The surface our binder covers is a stretch of beta strand with loops and short helices around it, mixing aromatic and aliphatic side chains with charged ones. It belongs to TDP-4-oxo-6-deoxy-alpha-D-glucose-3,4-oxoisomerase from Methylobacterium.

Here is the target: MQLIRGVEILNYRTHVDDRGKLAAFDEFDNIPFPPRRVFFLKVDDPDRTRGGHANSCDEFIMPLSGSVLVEVDNGRECCSVHLDTRDRALWIKSGIVINLREFESNTVLLICASASYRDTRHFDHPQPHLFMADDFV

And here is our starting design, a 79-residue minibinder: MIVEESEFRLQLFGNELTVRIKRERASPGSKKSDPIVEVDVEFDPANAERRSRRTQNAIAIELIELGLAIFERLTAEEN

Predicted complex (target, then binder):
Amino acid sequence: MQLIRGVEILNYRTHVDDRGKLAAFDEFDNIPFPPRRVFFLKVDDPDRTRGGHANSCDEFIMPLSGSVLVEVDNGRECCSVHLDTRDRALWIKSGIVINLREFESNTVLLICASASYRDTRHFDHPQPHLFMADDFV
Amino acid sequence: MIVEESEFRLQLFGNELTVRIKRERASPGSKKSDPIVEVDVEFDPANAERRSRRTQNAIAIELIELGLAIFERLTAEEN
Repeated sequence: MQLIRGVEILNYRTHVDDRGKLAAFDEFDNIPFPPRRVFFLKVDDPDRTRGGHANSCDEFIMPLSGSVLVEVDNGRECCSVHLDTRDRALWIKSGIVINLREFESNTVLLICASASYRDTRHFDHPQPHLFMADDFV
Repeated sequence: MIVEESEFRLQLFGNELTVRIKRERASPGSKKSDPIVEVDVEFDPANAERRSRRTQNAIAIELIELGLAIFERLTAEEN
């Protein structure tokens, strides 16, 4: 489901057992790009913010526990979405400015990126030509 | 502000992985640090594009499980 152009909500059947382990992904709703980076972040401080830039790659973001407010800006529209552990993730295409705010205490995020850290460029403003290029191929 | 950082290289399923483990101070004066486990996989870009979707999904799941196992061990050591 498209939230704004360049940002989609994905639905997954994921389970975290009592020890925080992932149980399964639904193969047909799996990550929409081959990941080059996978990282886990635990945030204890609700005043912590992250992001403030656009990346030259795609990202997949899903909370494994807790919750976060995700703000996205494609250069024409801005939107916010509250993510929690209820089978929803965001696909954020290249060129989208993202901010993460209002973390619930002890929130854990899974983040996958389509490029390595060394190959990722950061931009202070939306780069519509990046996610729109995918539309014209 | 980074409090601690280390890096490892591993071989898994014919791929070289770079694992970075960081802890960042949550705020000035805080005793807590946010653990970050990053698994960075170096593929030949041409090979990545030629792999089937099923193979790509299997690799992604293995990366997630590896990162989660490291992350759980790291957080368990804190308490």

Every complex we discuss is a computed model, and every binding outcome is a prediction drawn from it. Mutations are always in the binder, and each variant is built on, and compared with, the best design so far, which I call the incumbent.

## Variant 1: V41P and E72R

We begin with V41P and E72R, and the predicted verdict is detrimental. Binder V41, on strand 3, only grazes target R36, and binder E72, on helix 2, has no lasting partner. The variant cannot be placed reliably on the target, so we have no new contacts to read. Proline lacks a backbone NH and may disrupt the strand, though either mutation could be responsible.

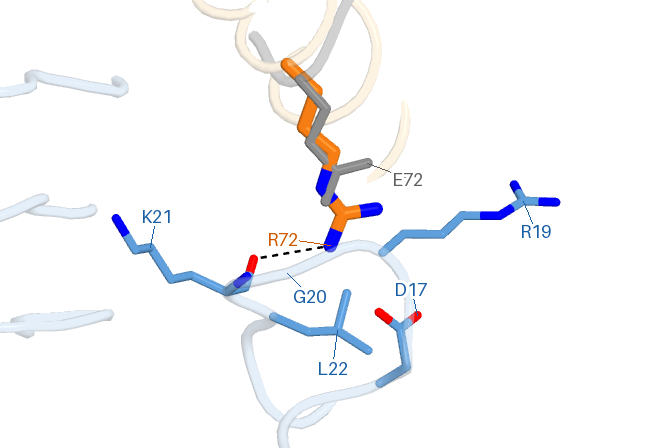
E72R is shown with the old side chain in gray, the new one in orange, and target D17, R19, G20, K21 and L22 in blue. These views use one predicted model apiece and draw its polar contacts as dashes; the text counts only contacts that most of the models share.

## Variant 2: V39A and N57L

Between the incumbent and the V39A, N57L variant, the better predicted binder is the incumbent, by far. Binder V39, on strand 3, brushes target V38, while binder N57, on helix 2, makes no consistent contact. Again the variant's placement is uncertain. Such sparse contacts don't explain the loss, although alanine may support the strand less well than valine.

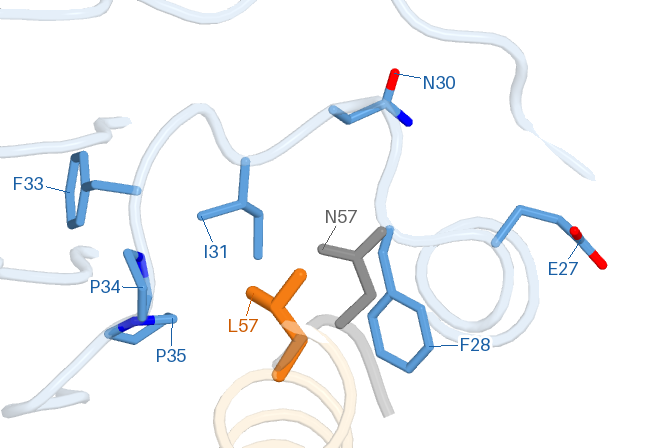
N57L is shown with nearby target residues, including F28, I31, F33 and P34.

## Variant 3: R25Y

R25Y is predicted to be neutral for binding. The arginine, on strand 2, has no regular partner, and the tyrosine only just reaches target R48. Elsewhere, binder A26 and I36 settle against target R48 and R50 respectively, while binder F43 leaves target R36. These changes may cancel out, and we keep the incumbent.

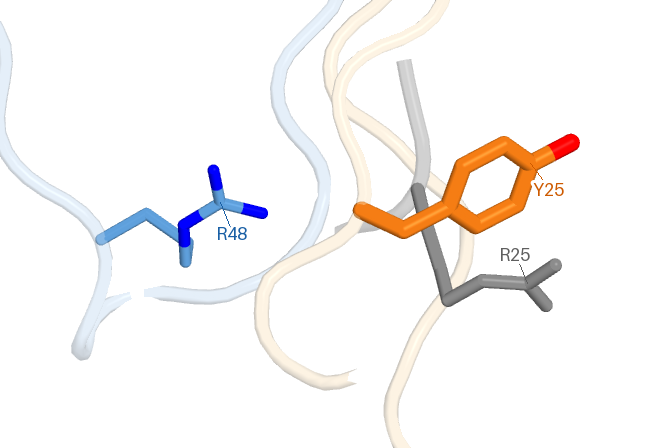
R25Y is shown with target R48.

## Variant 4: P35I

For P35I, the computed verdict is beneficial. The proline, on strand 3, hardly meets target K42; the isoleucine rests against it and forms a backbone-to-backbone hydrogen bond with it. Along the strand, binder D34 gains contact with target V43, binder D40 with the backbone of target Y117, and binder V41 with target R36. Restoring a backbone NH plausibly helps the two strands pair. We carry P35I forward.

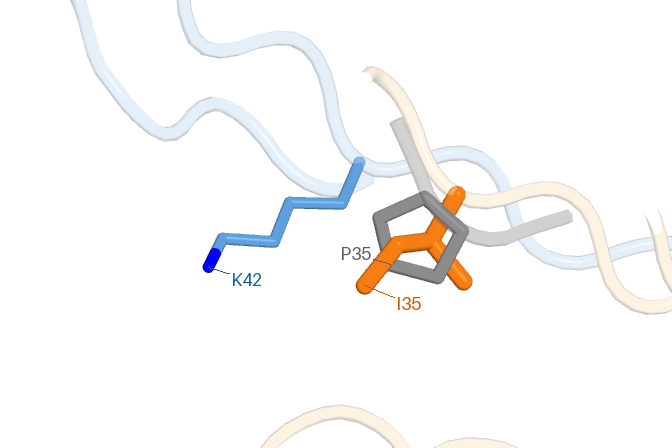
P35I is shown with target K42.

## Variant 5: E42I and E65Y

Set E42I with E65Y against the incumbent, and the prediction favors the incumbent. Binder E42, in a loop, hydrogen-bonds to target S116 and forms a salt bridge with target R118; isoleucine merely skims that arginine. On helix 2, the new tyrosine brushes target F25. Both glutamates sit near like charges, target D119 and D26 respectively, but relieving that repulsion apparently fails to repay the lost polar bonds.

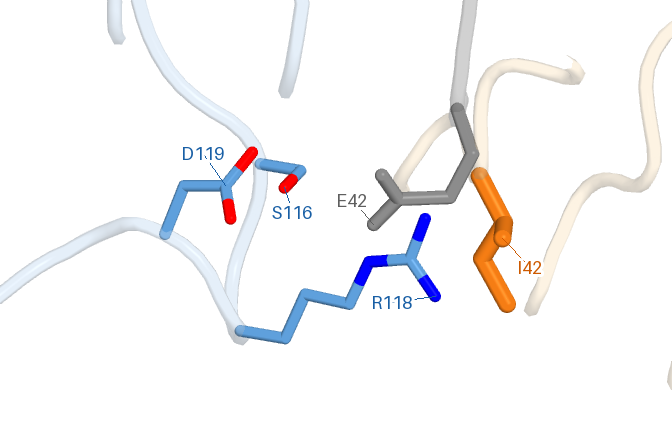
E42I is shown with target S116, R118 and D119.

## Variant 6: D34A and A60V

D34A with A60V is unfavorable for predicted binding. Binder D34, on strand 3, forms salt bridges with target R48 and R50 and hydrogen-bonds to the backbone of target D44; alanine keeps only glancing contacts. On helix 2, binder A60 lies against target P35, whereas valine meets target F28, and the whole binder shifts. The larger side chain may be crowding a close fit, but this pair cannot assign the blame.

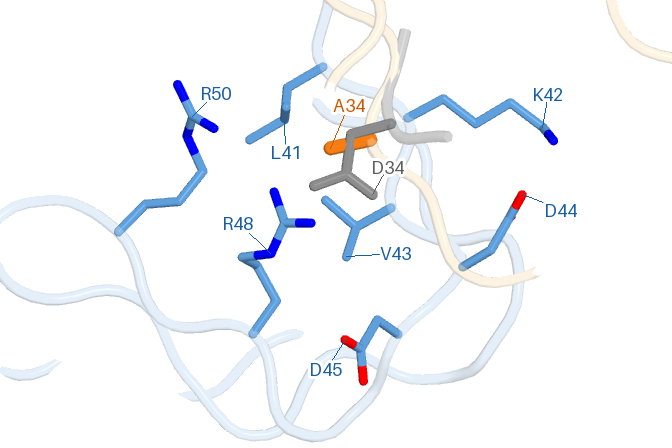
D34A is shown with target residues including V43, D44, R48 and R50.

## Variant 7: L63F

On L63F, the modeled verdict is detrimental. The leucine, on helix 2, sits against target V38, and phenylalanine, despite its size, makes only faint contact there. Binder I64 picks up target L22, but binder R20 loses target Y117. I infer that a flat, rigid ring fits this spot less well than leucine's branched chain.

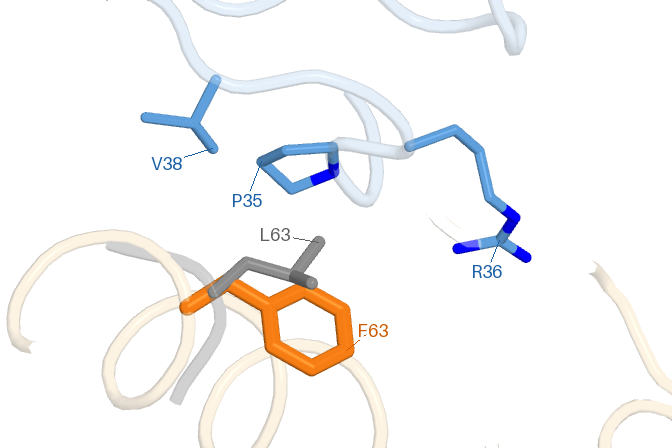
L63F is shown with target P35, R36 and V38.

## Variant 8: V37M and D40M

Of the incumbent and the V37M, D40M variant, neither is predicted to bind better. Yet strand 3 slides: the backbone bond from binder position 37 moves from target F40 to K42, and binder I35 now pairs with target D44. At binder position 40, methionine trades aspartate's partners, target S116 and Y117, for R37 and F39. This looks like an alternative strand register of similar merit, and the incumbent stays.

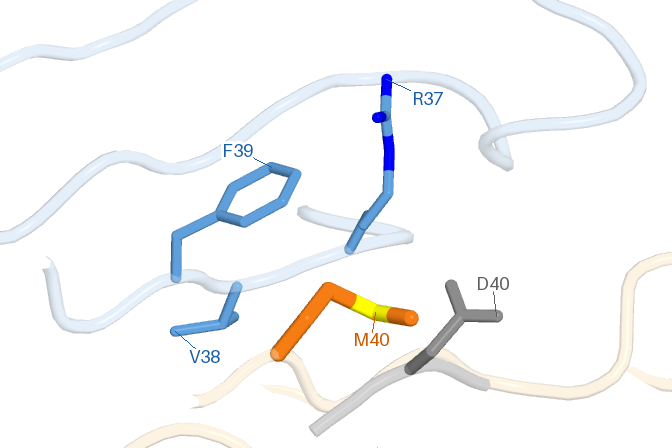
D40M is shown with target R37, V38 and F39, the old binder overlaid on the new pose.

## Variant 9: D40R and L68V

D40R with L68V is predicted to be strongly unfavorable. Arginine gives up the aspartate's hydrogen bond to the backbone of target Y117 and hovers near target R36 and R37, where positive charge is probably unwelcome. On helix 2, binder L68 spans target L22 and F40, while the shorter valine reaches only F40. Both changes could contribute.

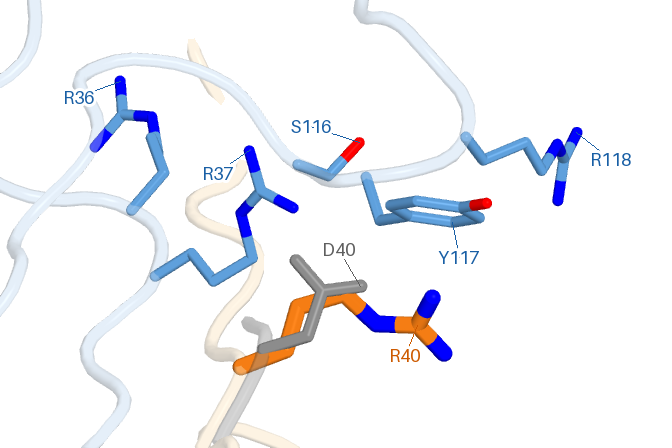
D40R is shown with target R36, R37, S116, Y117 and R118.

## Variant 10: I61R and I64F

Next come I61R and I64F, both on helix 2, and the predicted verdict is beneficial. Binder I64 contacts target F25, F28 and V38; phenylalanine keeps the last two and extends to target L22, F40 and L110. Binder position 61 stays against target F28, and binder R53 gains hydrogen bonds to the backbone of target I31 and F33. Fuller coverage of a hydrophobic patch is a likely explanation, though neither mutation is tested alone. Both join the incumbent.

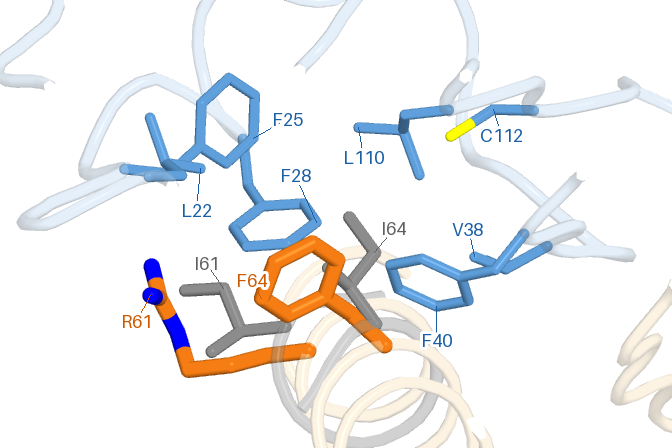
I64F and I61R are shown with target residues including L22, F25, F28, V38, F40 and L110.

## Variant 11: V37A

V37A is computed to be unfavorable for binding. Valine and alanine make the same backbone hydrogen bond from strand 3 to target F40, so the contacts offer no explanation. Beta-branched residues favor extended backbones, and valine may help hold this strand in shape.

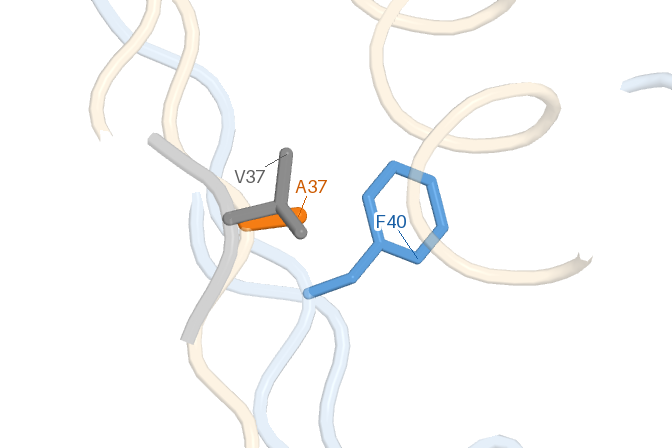
V37A is shown with target F40.

## Variant 12: K32E and G67A

Compare K32E plus G67A with the incumbent, and neither has the edge in predicted binding. Binder K32, in a loop, leans on target D44, and glutamate nearly loses touch with that like-charged residue. On helix 2, alanine's methyl group firms up glycine's marginal contact with target F40. A small gain may offset a small loss, and neither mutation is kept.

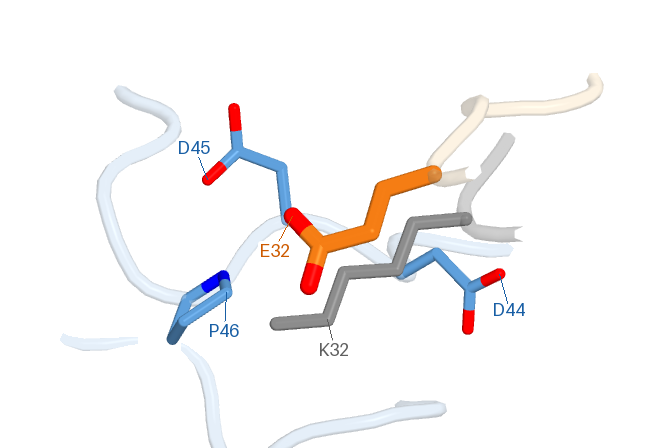
K32E is shown with target D44, D45 and P46.

## Variant 13: D34A and E38S

D34A with E38S, both on strand 3, is favorable for predicted binding. Alanine stays against target V43 but surrenders the salt bridges to target R48 and R50 and the bond to the backbone of target D44. Serine stays against target F39 but loses the bridge to target R37. In exchange, binder S33 pairs backbones with target D44, and binder K32 forms a salt bridge with target D47.

Longer strand pairing may outweigh the lost charge pairs. Notice that D34A has now appeared in both a loss and a gain, so we cannot credit it alone. Both mutations go forward.

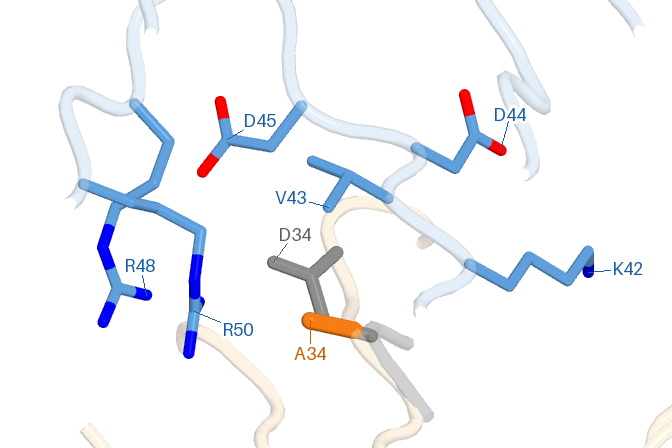
D34A is shown with target K42, V43, D44, D45, R48 and R50.

## Variant 14: D40E

For D40E, the computed verdict is strongly detrimental. Binder D40 nestles against target R37 and S116 and hydrogen-bonds to the backbone of target Y117. Glutamate instead forms a salt bridge with target R37 and touches target F39. The binder shifts, losing the links from its K32 to target D47 and its S33 to target D44. The charge is unchanged, so the extra methylene seems to suit this arrangement poorly.

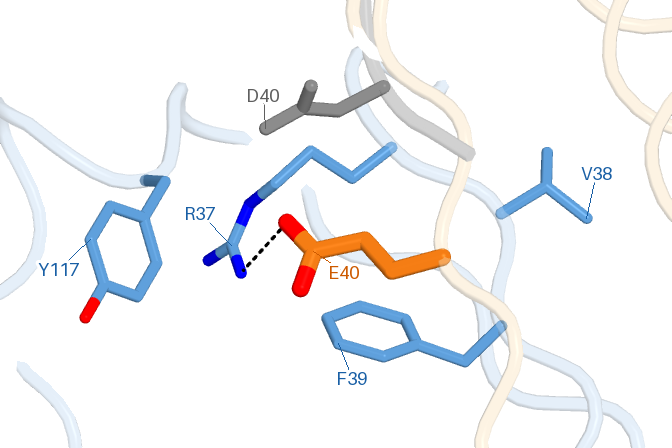
D40E is shown with target R37, V38, F39 and Y117, the old binder overlaid on the new pose.

## Variant 15: E24S and E42S

Between the E24S, E42S variant and the incumbent, the incumbent is expected to bind better. Binder E24, on strand 2, forms salt bridges with target R48 and R50, while serine there holds on to nothing. At binder position 42, serine touches target S116 and bonds to the backbone of target Y117, but loses the bridge to target R118. Short, neutral side chains probably cannot replace one or both of these acids.

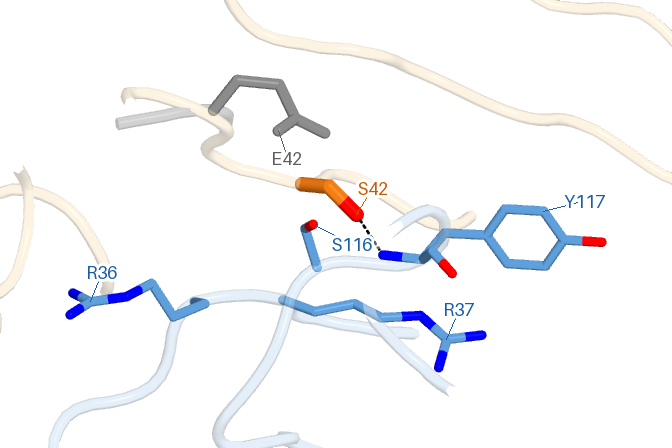
E42S is shown with target R36, R37, S116 and Y117, the old binder overlaid on the new pose.

## Variant 16: D40F and L68W

D40F with L68W is predicted to be unfavorable. Phenylalanine lies against target R37 and Y117, but its ring cannot make aspartate's hydrogen bond. Tryptophan meets target F40, as leucine does, and finds no new partner. The added bulk seems to buy little, though we cannot separate the two effects.

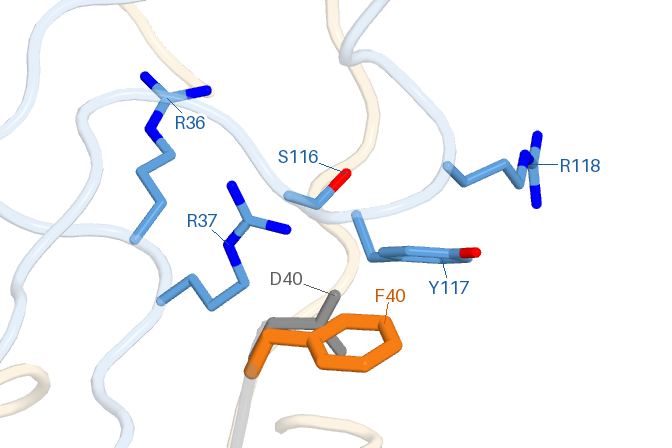
D40F is shown with target R36, R37, S116, Y117 and R118.

## Variant 17: D40E and G67M

Take D40E with G67M, and the modeled verdict is strongly detrimental. Methionine reaches target V38 and F40, where glycine only brushes the latter. But glutamate lacks the bond to the backbone of target Y117, binder E42 loses its bond to target S116, and binder K32 its bridge to target D47. Given its showing alone, D40E is the likelier cause.

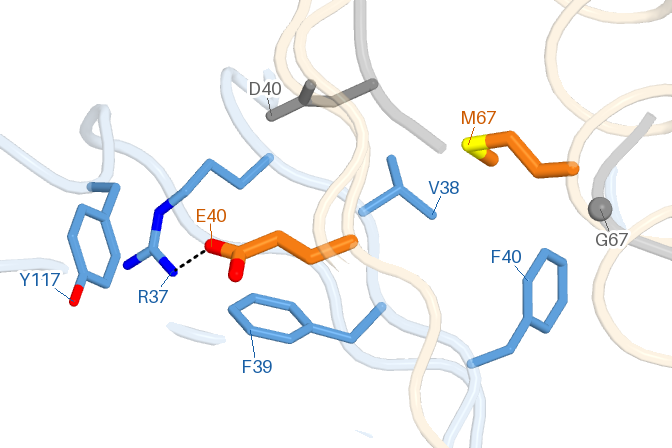
D40E and G67M are shown with target R37, V38, F39, F40 and Y117, the old binder overlaid on the new pose.

## Variant 18: D40E and L63R

Of the incumbent and the D40E, L63R variant, the incumbent is much the better predicted binder. Here glutamate retains aspartate's contacts, and arginine keeps leucine's while adding hydrogen bonds to the backbone of target P35 and R36. These local contacts don't explain the result. The cost may lie elsewhere: binder V41 loses its backbone pairing with target R36, binder A34 leaves target V43, and binder K32 loses its bridge to target D47.

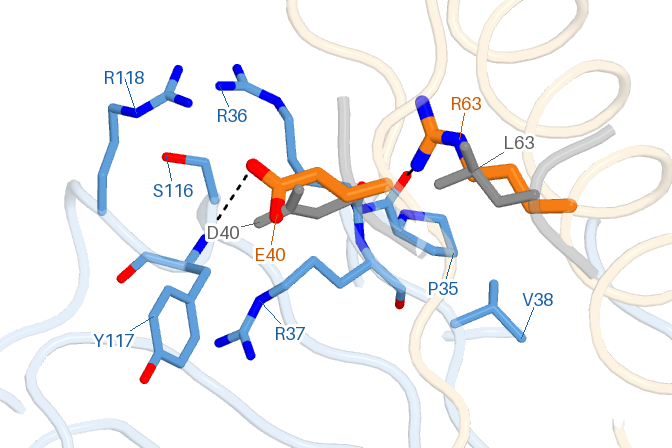
D40E and L63R are shown with target residues including P35, R36, R37, V38, S116 and Y117.

## The resulting design

The best design is variant 13, which carries D34A, P35I, E38S, I61R and I64F and is predicted to bind far better than the start, with a confidently modeled interface.

Its sequence is: MIVEESEFRLQLFGNELTVRIKRERASPGSKKSAIIVSVDVEFDPANAERRSRRTQNAIARELFELGLAIFERLTAEEN

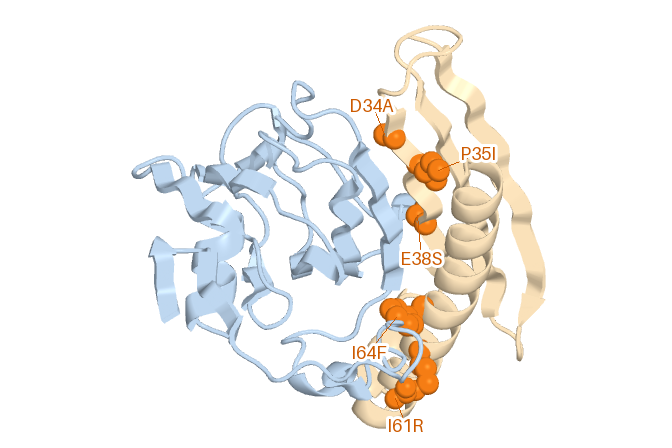
The whole final complex is shown with the target in pale blue, the binder in pale orange, and the side chains that differ from the start as orange spheres.

So what does this target want? First, the predictions favor a paired strand, with binder positions 33, 35, 37, 39 and 41 bonding to the backbone of target D44, K42, F40, V38 and R36. Isoleucine beats proline at 35, and valine beats alanine at 37. Variants with alanine at 39 or proline at 41 fare worse, though each carries a second mutation. Small residues at binder positions 34 and 38 are favored together.

Second, they favor a helix that covers the hydrophobic patch around target F28, V38 and F40. On the binder, that means phenylalanine at 64 alongside arginine at 61, leucines at 63 and 68, and alanine at 60, with the unvaried F71 extending the contact. Bulk has to fit, as phenylalanine at 63 reminds us.

Third, they favor selected binder acids: glutamates at 24 and 42, facing target arginines, and aspartate at 40, reaching the backbone of target Y117. Methionine at binder position 40 is tolerated with V37M in a shifted register, but no replacement tried there brings a gain. Above all, the predictions argue against glutamate at that position, since every variant carrying it does far worse.